Q: The target is a bacterial PhnB-like domain-containing protein: MTKKIYPCLWFDNNAQEAADFYCSIFKESKILSANPVVVNFELNGTKFMALNGGPKYKHTPASSYVIECENQDEIDHYWETLGQAGRYDKCGWLADKYGVSWQVVPSILGELMSDPDRAPRVTQAFLKMQKFDIETLLKA

The starting minibinder is: GPSAFALEQIRQALEIDTIRDRLFGLQMIHWGLAKARRRNPGLRPDAEAVARVFREVAREAAEEDRRRRQ

Predicted starting complex, target first:
């Protein structure tokens, strides 16, 4: 039996709100258990713990979570919902309203960059993006 | 060859104005190249050349952070 590793995310005092926020965004998600200090939840089958630890620690881009998207609708969904009241950065990066960093990326990027003729233009295109636009990458 | 191919993409990120955006761009280039290599194993970047560029940009970011704290 393989032991599981799961993230524990630090929050000042709003761990339940954060867990509910993420569960409203990820379709295969649920709250597993909750008390005033700890919320256990799942996002797409991966366990997370949210901890009300007080104001001492803040999230930074030193840790981030990658969402590989199959189409533009998925990119738009995660980008717009996770980034609400947060900060949008370049190249699919964002920090959500709790400061947690995410990368919302198209799975097709590897295919596009495997073509030596397309890769320089694809790279130039996404370096100018915040939210990835698949059609722009395809036409680049 | 494959090292020149990877370095060509990396050099585009070095033209970005802010160090934070450069780091995000460099990371995304490497993510894309890693995915590309799985589909076409002939695309093998020179790991030491790539690592050197990353260390240089990371050092610049640390220097910028120190200046902003003063």
């Amino acid at each position: 039996m393989t032991k599981k590793i799961y993230p524990c995310l630090w929050f000042d005092n709003n761990a339940q709100e954060a867990a509910d926020f993420y569960c409203s965004i990820f379709k295969e998600s649920k709250i597993l258990s909750a008390n005033p200090v700890v919320v256990n939840f799942e996002l797409n089958g991966t366990k997370f713990m949210a901890l009300n630890g007080g104001p001492k620690y803040k999230h930074t881009p030193a840790s981030s979570y990658v969402i590989e998207c199959e189409n533009q609708d998925e990119i738009d969904h995660y980008w717009e919902t996770l980034g609400q009241a947060g900060r949008y950065d370049k190249c699919g990066w964002l920090a959500d309203k709790y400061g947690v960093s995410w990368q919302v990326v198209p799975s097709i990027l590897g295919e596009l960059m495997s073509d030596p003729d397309r890769a320089p233009r694809v790279t130039q295109a996404f370096l100018k993006m915040q939210k990835f636009d698949i059609e722009t990458l395809l036409k680049a | 060859g494959p090292s020149a191919f990877a370095l060509e993409q990396i050099r585009q990120a070095l033209e970005i104005d802010t160090i934070r955006d450069r780091l995000f761009g460099l990371q995304m280039i490497h993510w894309g190249l890693a995915k590309a290599r799985r589909r076409n194993p002939g695309l093998r970047p020179d790991a030491e050349a790539v690592a050197r560029v990353f260390r240089e940009v990371a050092r610049e970011a640390a220097e910028e952070d120190r200046r902003r704290r003063q």

Where do they meet?

A: Binder helix 1 lies against the target helix carrying Thr123 and Leu127, while binder helix 2 crosses a largely hydrophobic surface around target Trp93, Val105 and Leu109. Every structure and outcome here is computed, with no binding measurements involved. Each candidate is compared with the working design, the best so far, and its substitutions are dropped unless stated otherwise.

Q: What about binder Gln9 to Leu, Gln27 to Ala and Glu48 to Ala?

A: Gln9 hydrogen-bonds to target Thr123, Gln27 to target Trp93 and Gln103, and Glu48 has no steady partner. Predicted affinity holds about level. Leu9 meets target Ala119, Pro120 and Thr123, and Ala27 still touches Trp93, so packing may offset the lost hydrogen bonds.

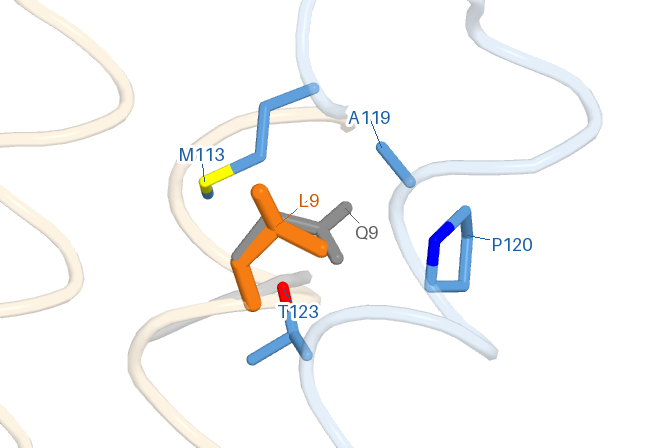
Gln9 to Leu near target Ala119 and Thr123, with the old side chain gray, the new orange and target residues blue. The close-ups each come from a single predicted structure, whose polar contacts are dashed; some don't hold up in repeat predictions, and the text doesn't count them.

Q: Gln12 to Arg with Ile16 to Thr?

A: Gln12 hydrogen-bonds to the target backbone at Pro120 and Gln124; Ile16, in a loop, touches target Leu127. Computed binding goes down sharply. No reliable pose emerges, but arginine may fit that backbone poorly.

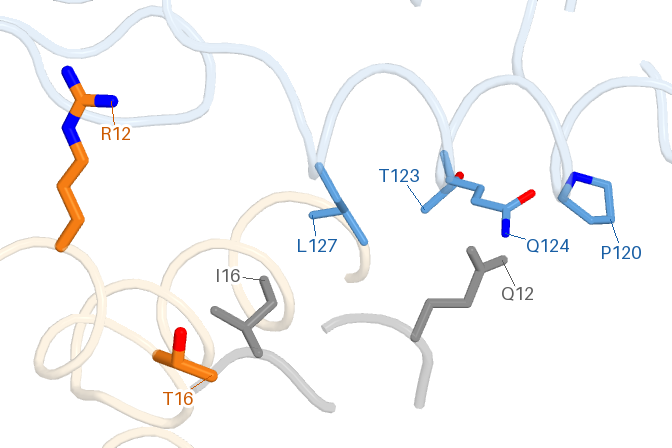
Gln12 to Arg and Ile16 to Thr, overlaid on the earlier pose, near target Gln124 and Leu127.

Q: Gln12 to Glu, Phe24 to Ile and Leu43 to Thr?

A: Besides Gln12's bonds, this involves Phe24's packing against target Pro61, Asp89 and Trp93, and Leu43's against target Ser114. Predicted affinity falls. The geometry is uncertain, though glutamate lacks glutamine's hydrogen-bond donor and isoleucine offers no aromatic face.

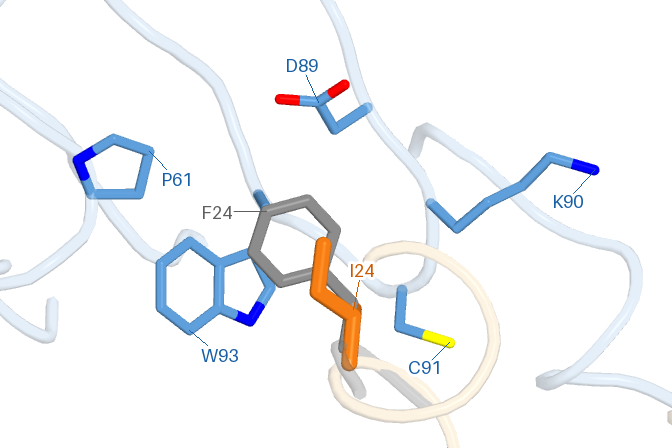
Phe24 to Ile near target Pro61, Asp89 and Trp93.

Q: Ala13 to Lys, Gly25 to Tyr and Met28 to Val?

A: Ala13 touches target Leu127, and Gly25 grazes target Cys91 and Leu127. Met28 sits among target Cys91, Val105, Leu109, Phe126 and Phe132. This candidate is expected to hurt badly and has no dependable pose. Valine may underfill the pocket, or the larger residues may crowd its edge.

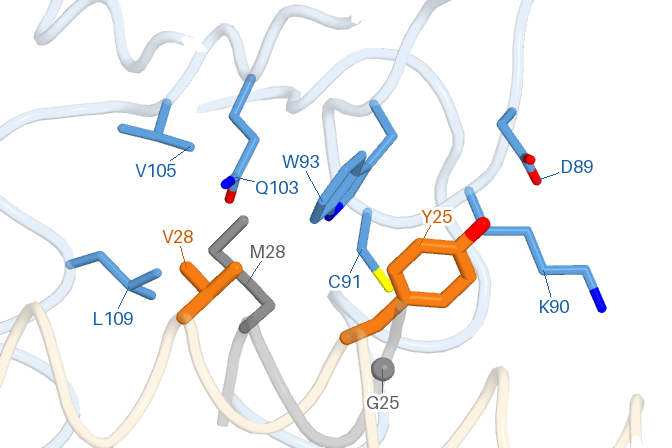
Met28 to Val and Gly25 to Tyr near target Cys91 and Val105.

Q: Gln12 to Leu, Arg20 to Asn and Phe24 to Met?

A: Gln12 holds the target backbone and Phe24 meets target Trp93; Arg20 pairs with target Asp89 near the like-charged Arg87. Computed binding goes down. New contacts are unclear, but losing the amide at 12 or the ring at 24 could be responsible.

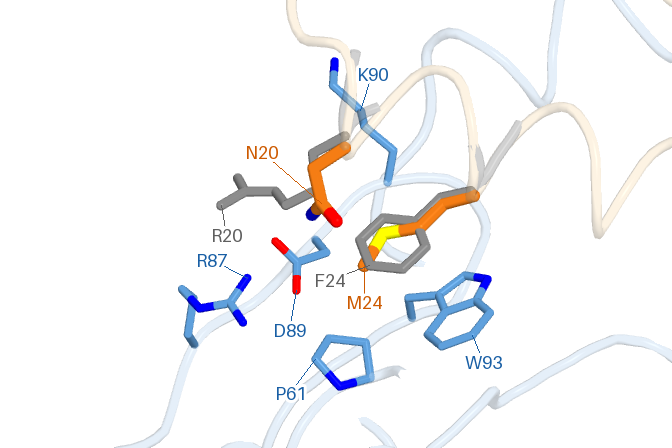
Phe24 to Met and Arg20 to Asn near target Asp89 and Trp93.

Q: Arg20 to Val with Asp21 to Glu?

A: Arg20 has its salt bridge, and Asp21 rests against target Lys90. Predicted affinity falls steeply, with no trustworthy contacts to explain why. Branched valine might unsettle the start of helix 2.

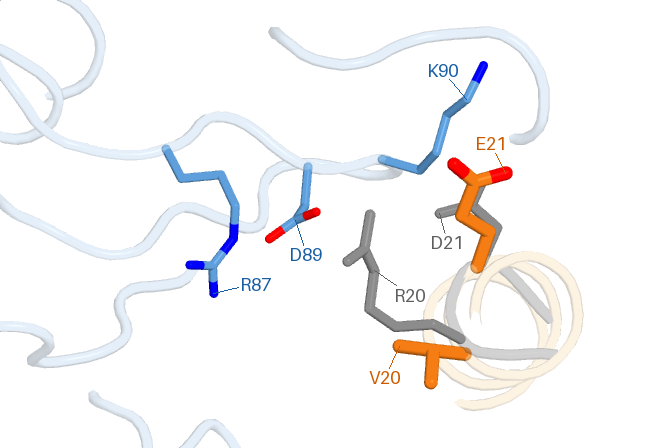
Asp21 to Glu and Arg20 to Val near target Asp89 and Lys90.

Q: Gln9 to Ile, Gln12 to Ile and Trp31 to Lys?

A: Both glutamines hydrogen-bond to the target helix, and Trp31 covers target Glu68, Val105 and Leu109. Computed binding drops a long way, and placement becomes uncertain. Isoleucine cannot replace Gln12's bonds, and lysine probably covers the hydrophobic patch poorly.

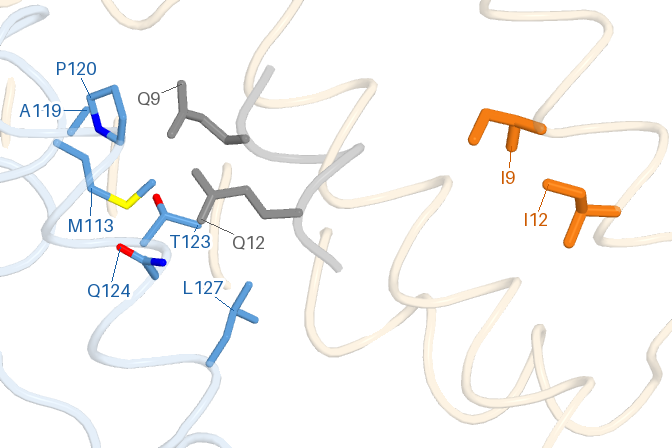
Gln9 and Gln12 to Ile, overlaid on the earlier pose, near target Pro120 and Thr123.

Q: Gln12 to Met, Phe24 to Arg and Gln27 to Phe?

A: Gln12 bonds to the target backbone, while Phe24 and Gln27 share target Trp93. The combination is expected to hurt greatly. With no settled pose, one guess is that added charge and bulk disrupt packing around that tryptophan.

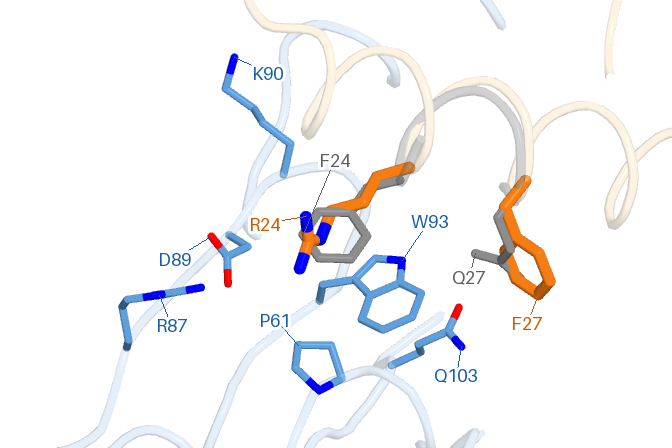
Phe24 to Arg and Gln27 to Phe near target Trp93 and Gln103.

Q: Gln12 to Met and Phe24 to Arg again, now with Met28 to Ala?

A: The third site is now the methionine filling the target's hydrophobic pocket. Predicted affinity falls heavily. The arrangement is unresolved, but alanine would probably leave a cavity, on top of any cost from the other substitutions.

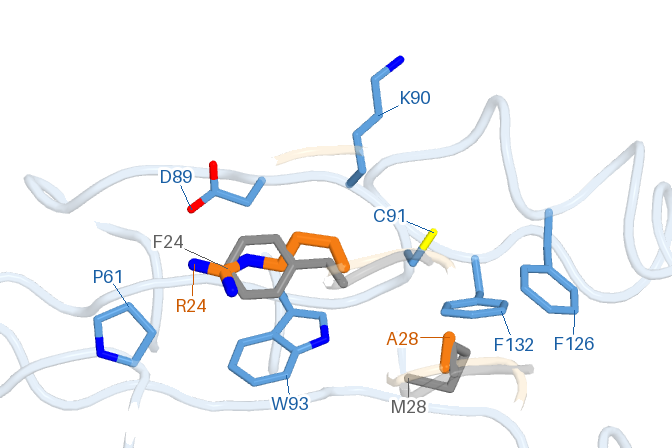
Met28 to Ala and Phe24 to Arg near target Trp93, Phe126 and Phe132.

Q: Ile16 to Met with Phe24 to Thr?

A: Ile16 touches target Leu127, and Phe24 target Trp93. Computed binding goes down, leaving no clear pose. Small, polar threonine is plausibly a poor stand-in for the ring.

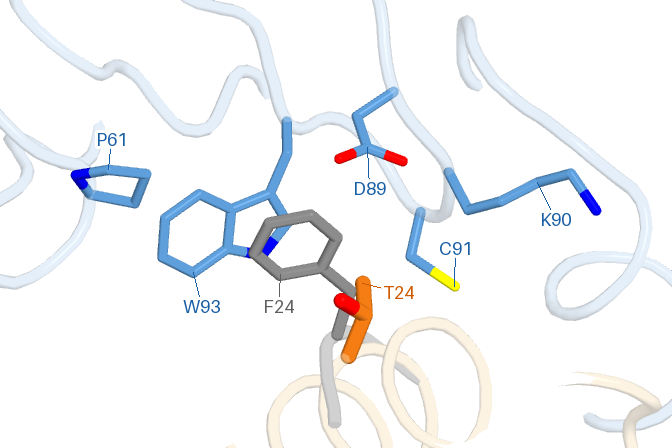
Phe24 to Thr near target Pro61 and Trp93.

Q: Phe24 to Ala with Met28 to Phe?

A: These neighbours on helix 2 engage target Trp93 and the pocket, respectively. Predicted affinity falls markedly. Contacts cannot be assigned, but alanine may expose Trp93, and a rigid ring may not fit where flexible methionine does.

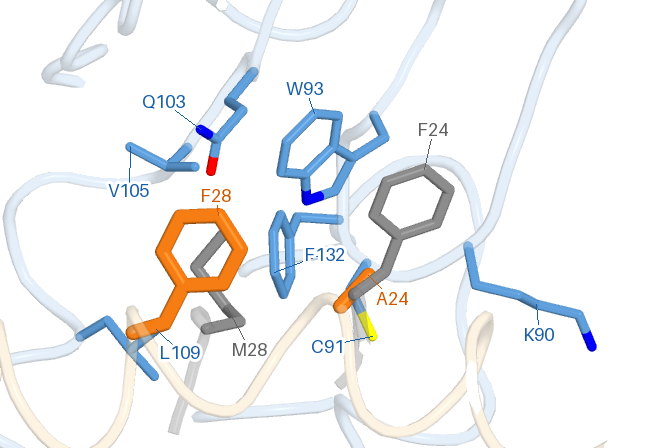
Met28 to Phe and Phe24 to Ala near target Trp93 and Val105.

Q: Phe5 to Ala with Ile16 to Leu?

A: Phe5, in helix 1, lies on target Pro116 and Ala119, and Ile16 on target Leu127. Predicted affinity rises greatly, and this becomes the working design. Ala5 touches target Pro120, Leu16 only brushes Leu127, and binder Ile29 loses its Leu127 contact. Less bulk may let helix 1 settle better, though neither substitution is tested alone.

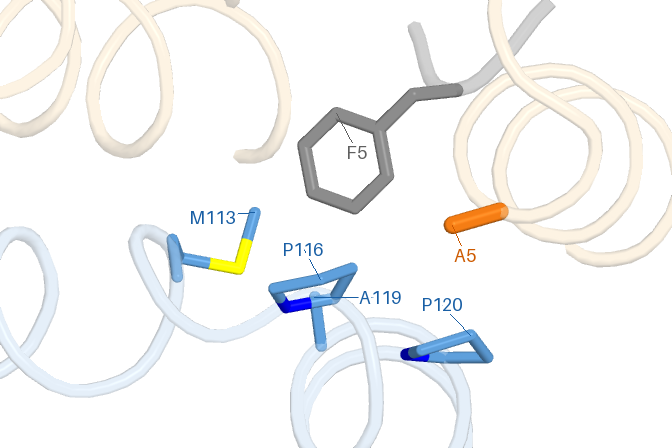
Phe5 to Ala near target Pro116, Ala119 and Pro120.

Q: Arg20 to Glu with Trp31 to Tyr?

A: Arg20 pairs with target Asp89, and Trp31 spans target Glu68, Val105 and Leu109. Computed binding is essentially unchanged. Glu20 pairs with target Arg87 but sits near Asp89, again mixing attraction and repulsion. Tyr31 keeps Val105 and hydrogen-bonds to Glu68, perhaps compensating for lost packing, including binder Ala36's on target Met113.

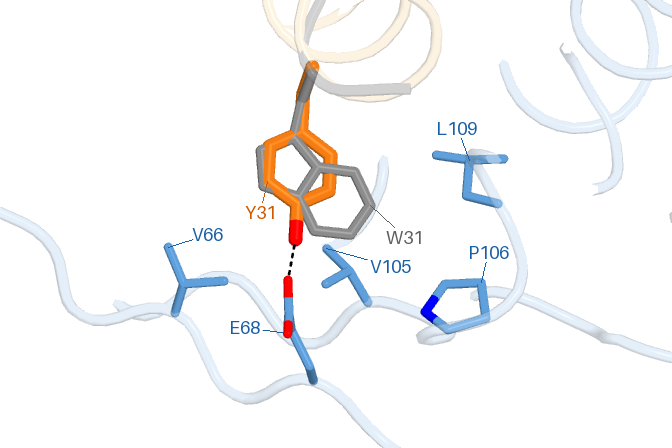
Trp31 to Tyr near target Glu68, Val105 and Leu109.

Q: Arg20 to Asp, Ala36 to Gly and Ala47 to Val?

A: Arg20 faces those mixed charges, Ala36 touches target Gly110, Met113 and Ser114, and Ala47 in helix 3 has no steady partner. Computed binding goes up, making this the working design. Asp20 and Val47 make no lasting target contact, and Gly36 hardly any. However, binder Arg39 gains a salt bridge to target Glu111, while binder Gln9 and Leu43 reach target Pro120 and Ser114, respectively. The binder may reseat slightly, but no single substitution can take the credit.

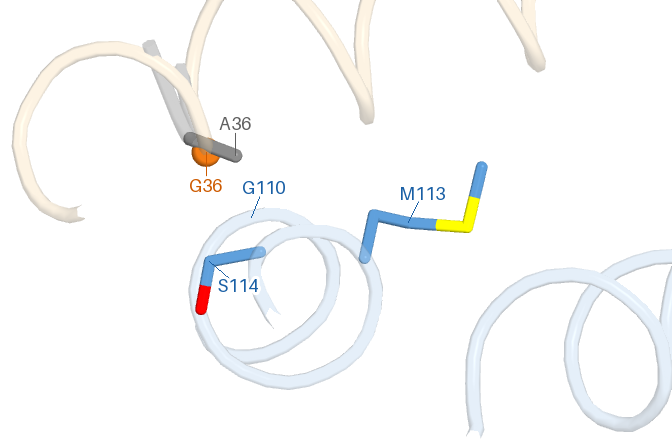
Ala36 to Gly near target Gly110, Met113 and Ser114.

Q: Leu16 to Met with Phe24 to Pro?

A: Leu16 skims target Leu127, and Phe24 rests on target Asp89 and Trp93. The pair is expected to hurt severely. No convincing pose results; proline removes the ring and may distort helix 2.

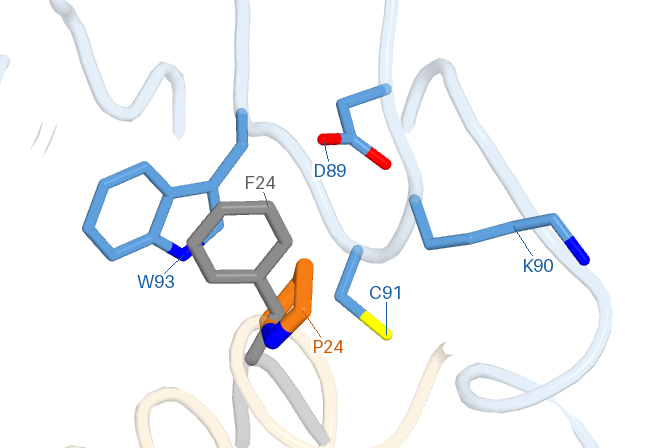
Phe24 to Pro near target Asp89 and Trp93.

Q: Phe24 to Tyr with Met28 to Trp?

A: Phe24 still meets target Trp93, and Met28 fills the pocket. Predicted affinity falls sharply. The pose is doubtful, but tryptophan may be too large, and tyrosine's own effect cannot be separated.

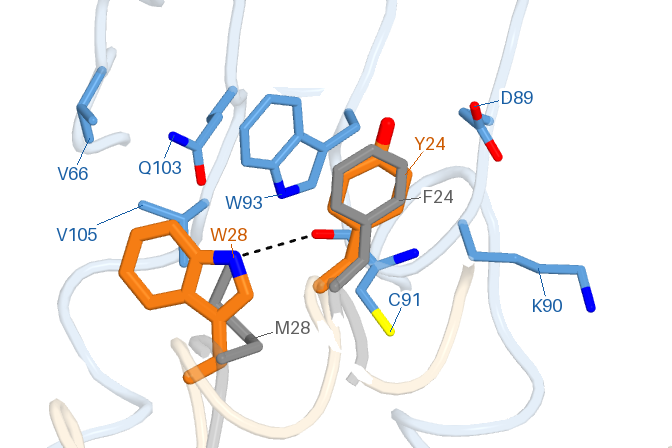
Met28 to Trp and Phe24 to Tyr near target Cys91, Trp93 and Val105.

Q: Which design comes out best?

A: The one carrying Phe5 to Ala, Ile16 to Leu, Arg20 to Asp, Ala36 to Gly and Ala47 to Val, with predicted binding far above the start: GPSAAALEQIRQALELDTIDDRLFGLQMIHWGLAKGRRRNPGLRPDVEAVARVFREVAREAAEEDRRRRQ

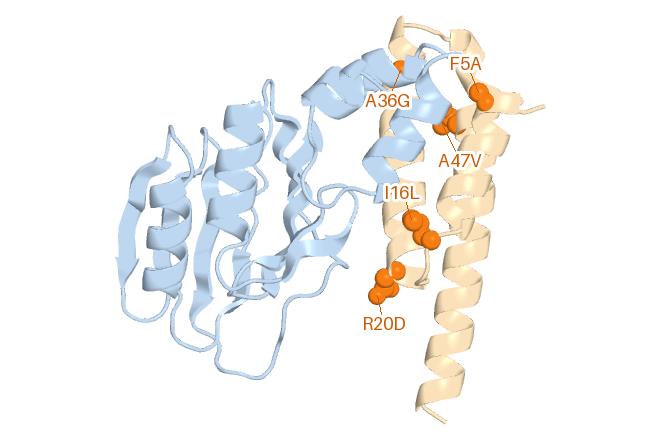
The final complex, with the target pale blue, the binder pale orange and changed side chains as orange spheres.

Q: What does this target want from a binder?

A: The predictions favor flexible, hydrophobic Met28 in the target's pocket, aromatic Phe24 against target Trp93, and Gln12's amide on the target backbone. They also favor an aromatic residue at binder position 31 over target Val105, with binder Lys35 and Arg39 pairing with target Glu68 and Glu111. Small residues at binder positions 5 and 36 accompany the gains, while positions 9, 20 and 27 tolerate some change.

They disfavor shrinking or enlarging Met28, removing the ring at 24, replacing Gln12 or putting lysine at 31. Each warning is an inference, because every candidate combines substitutions.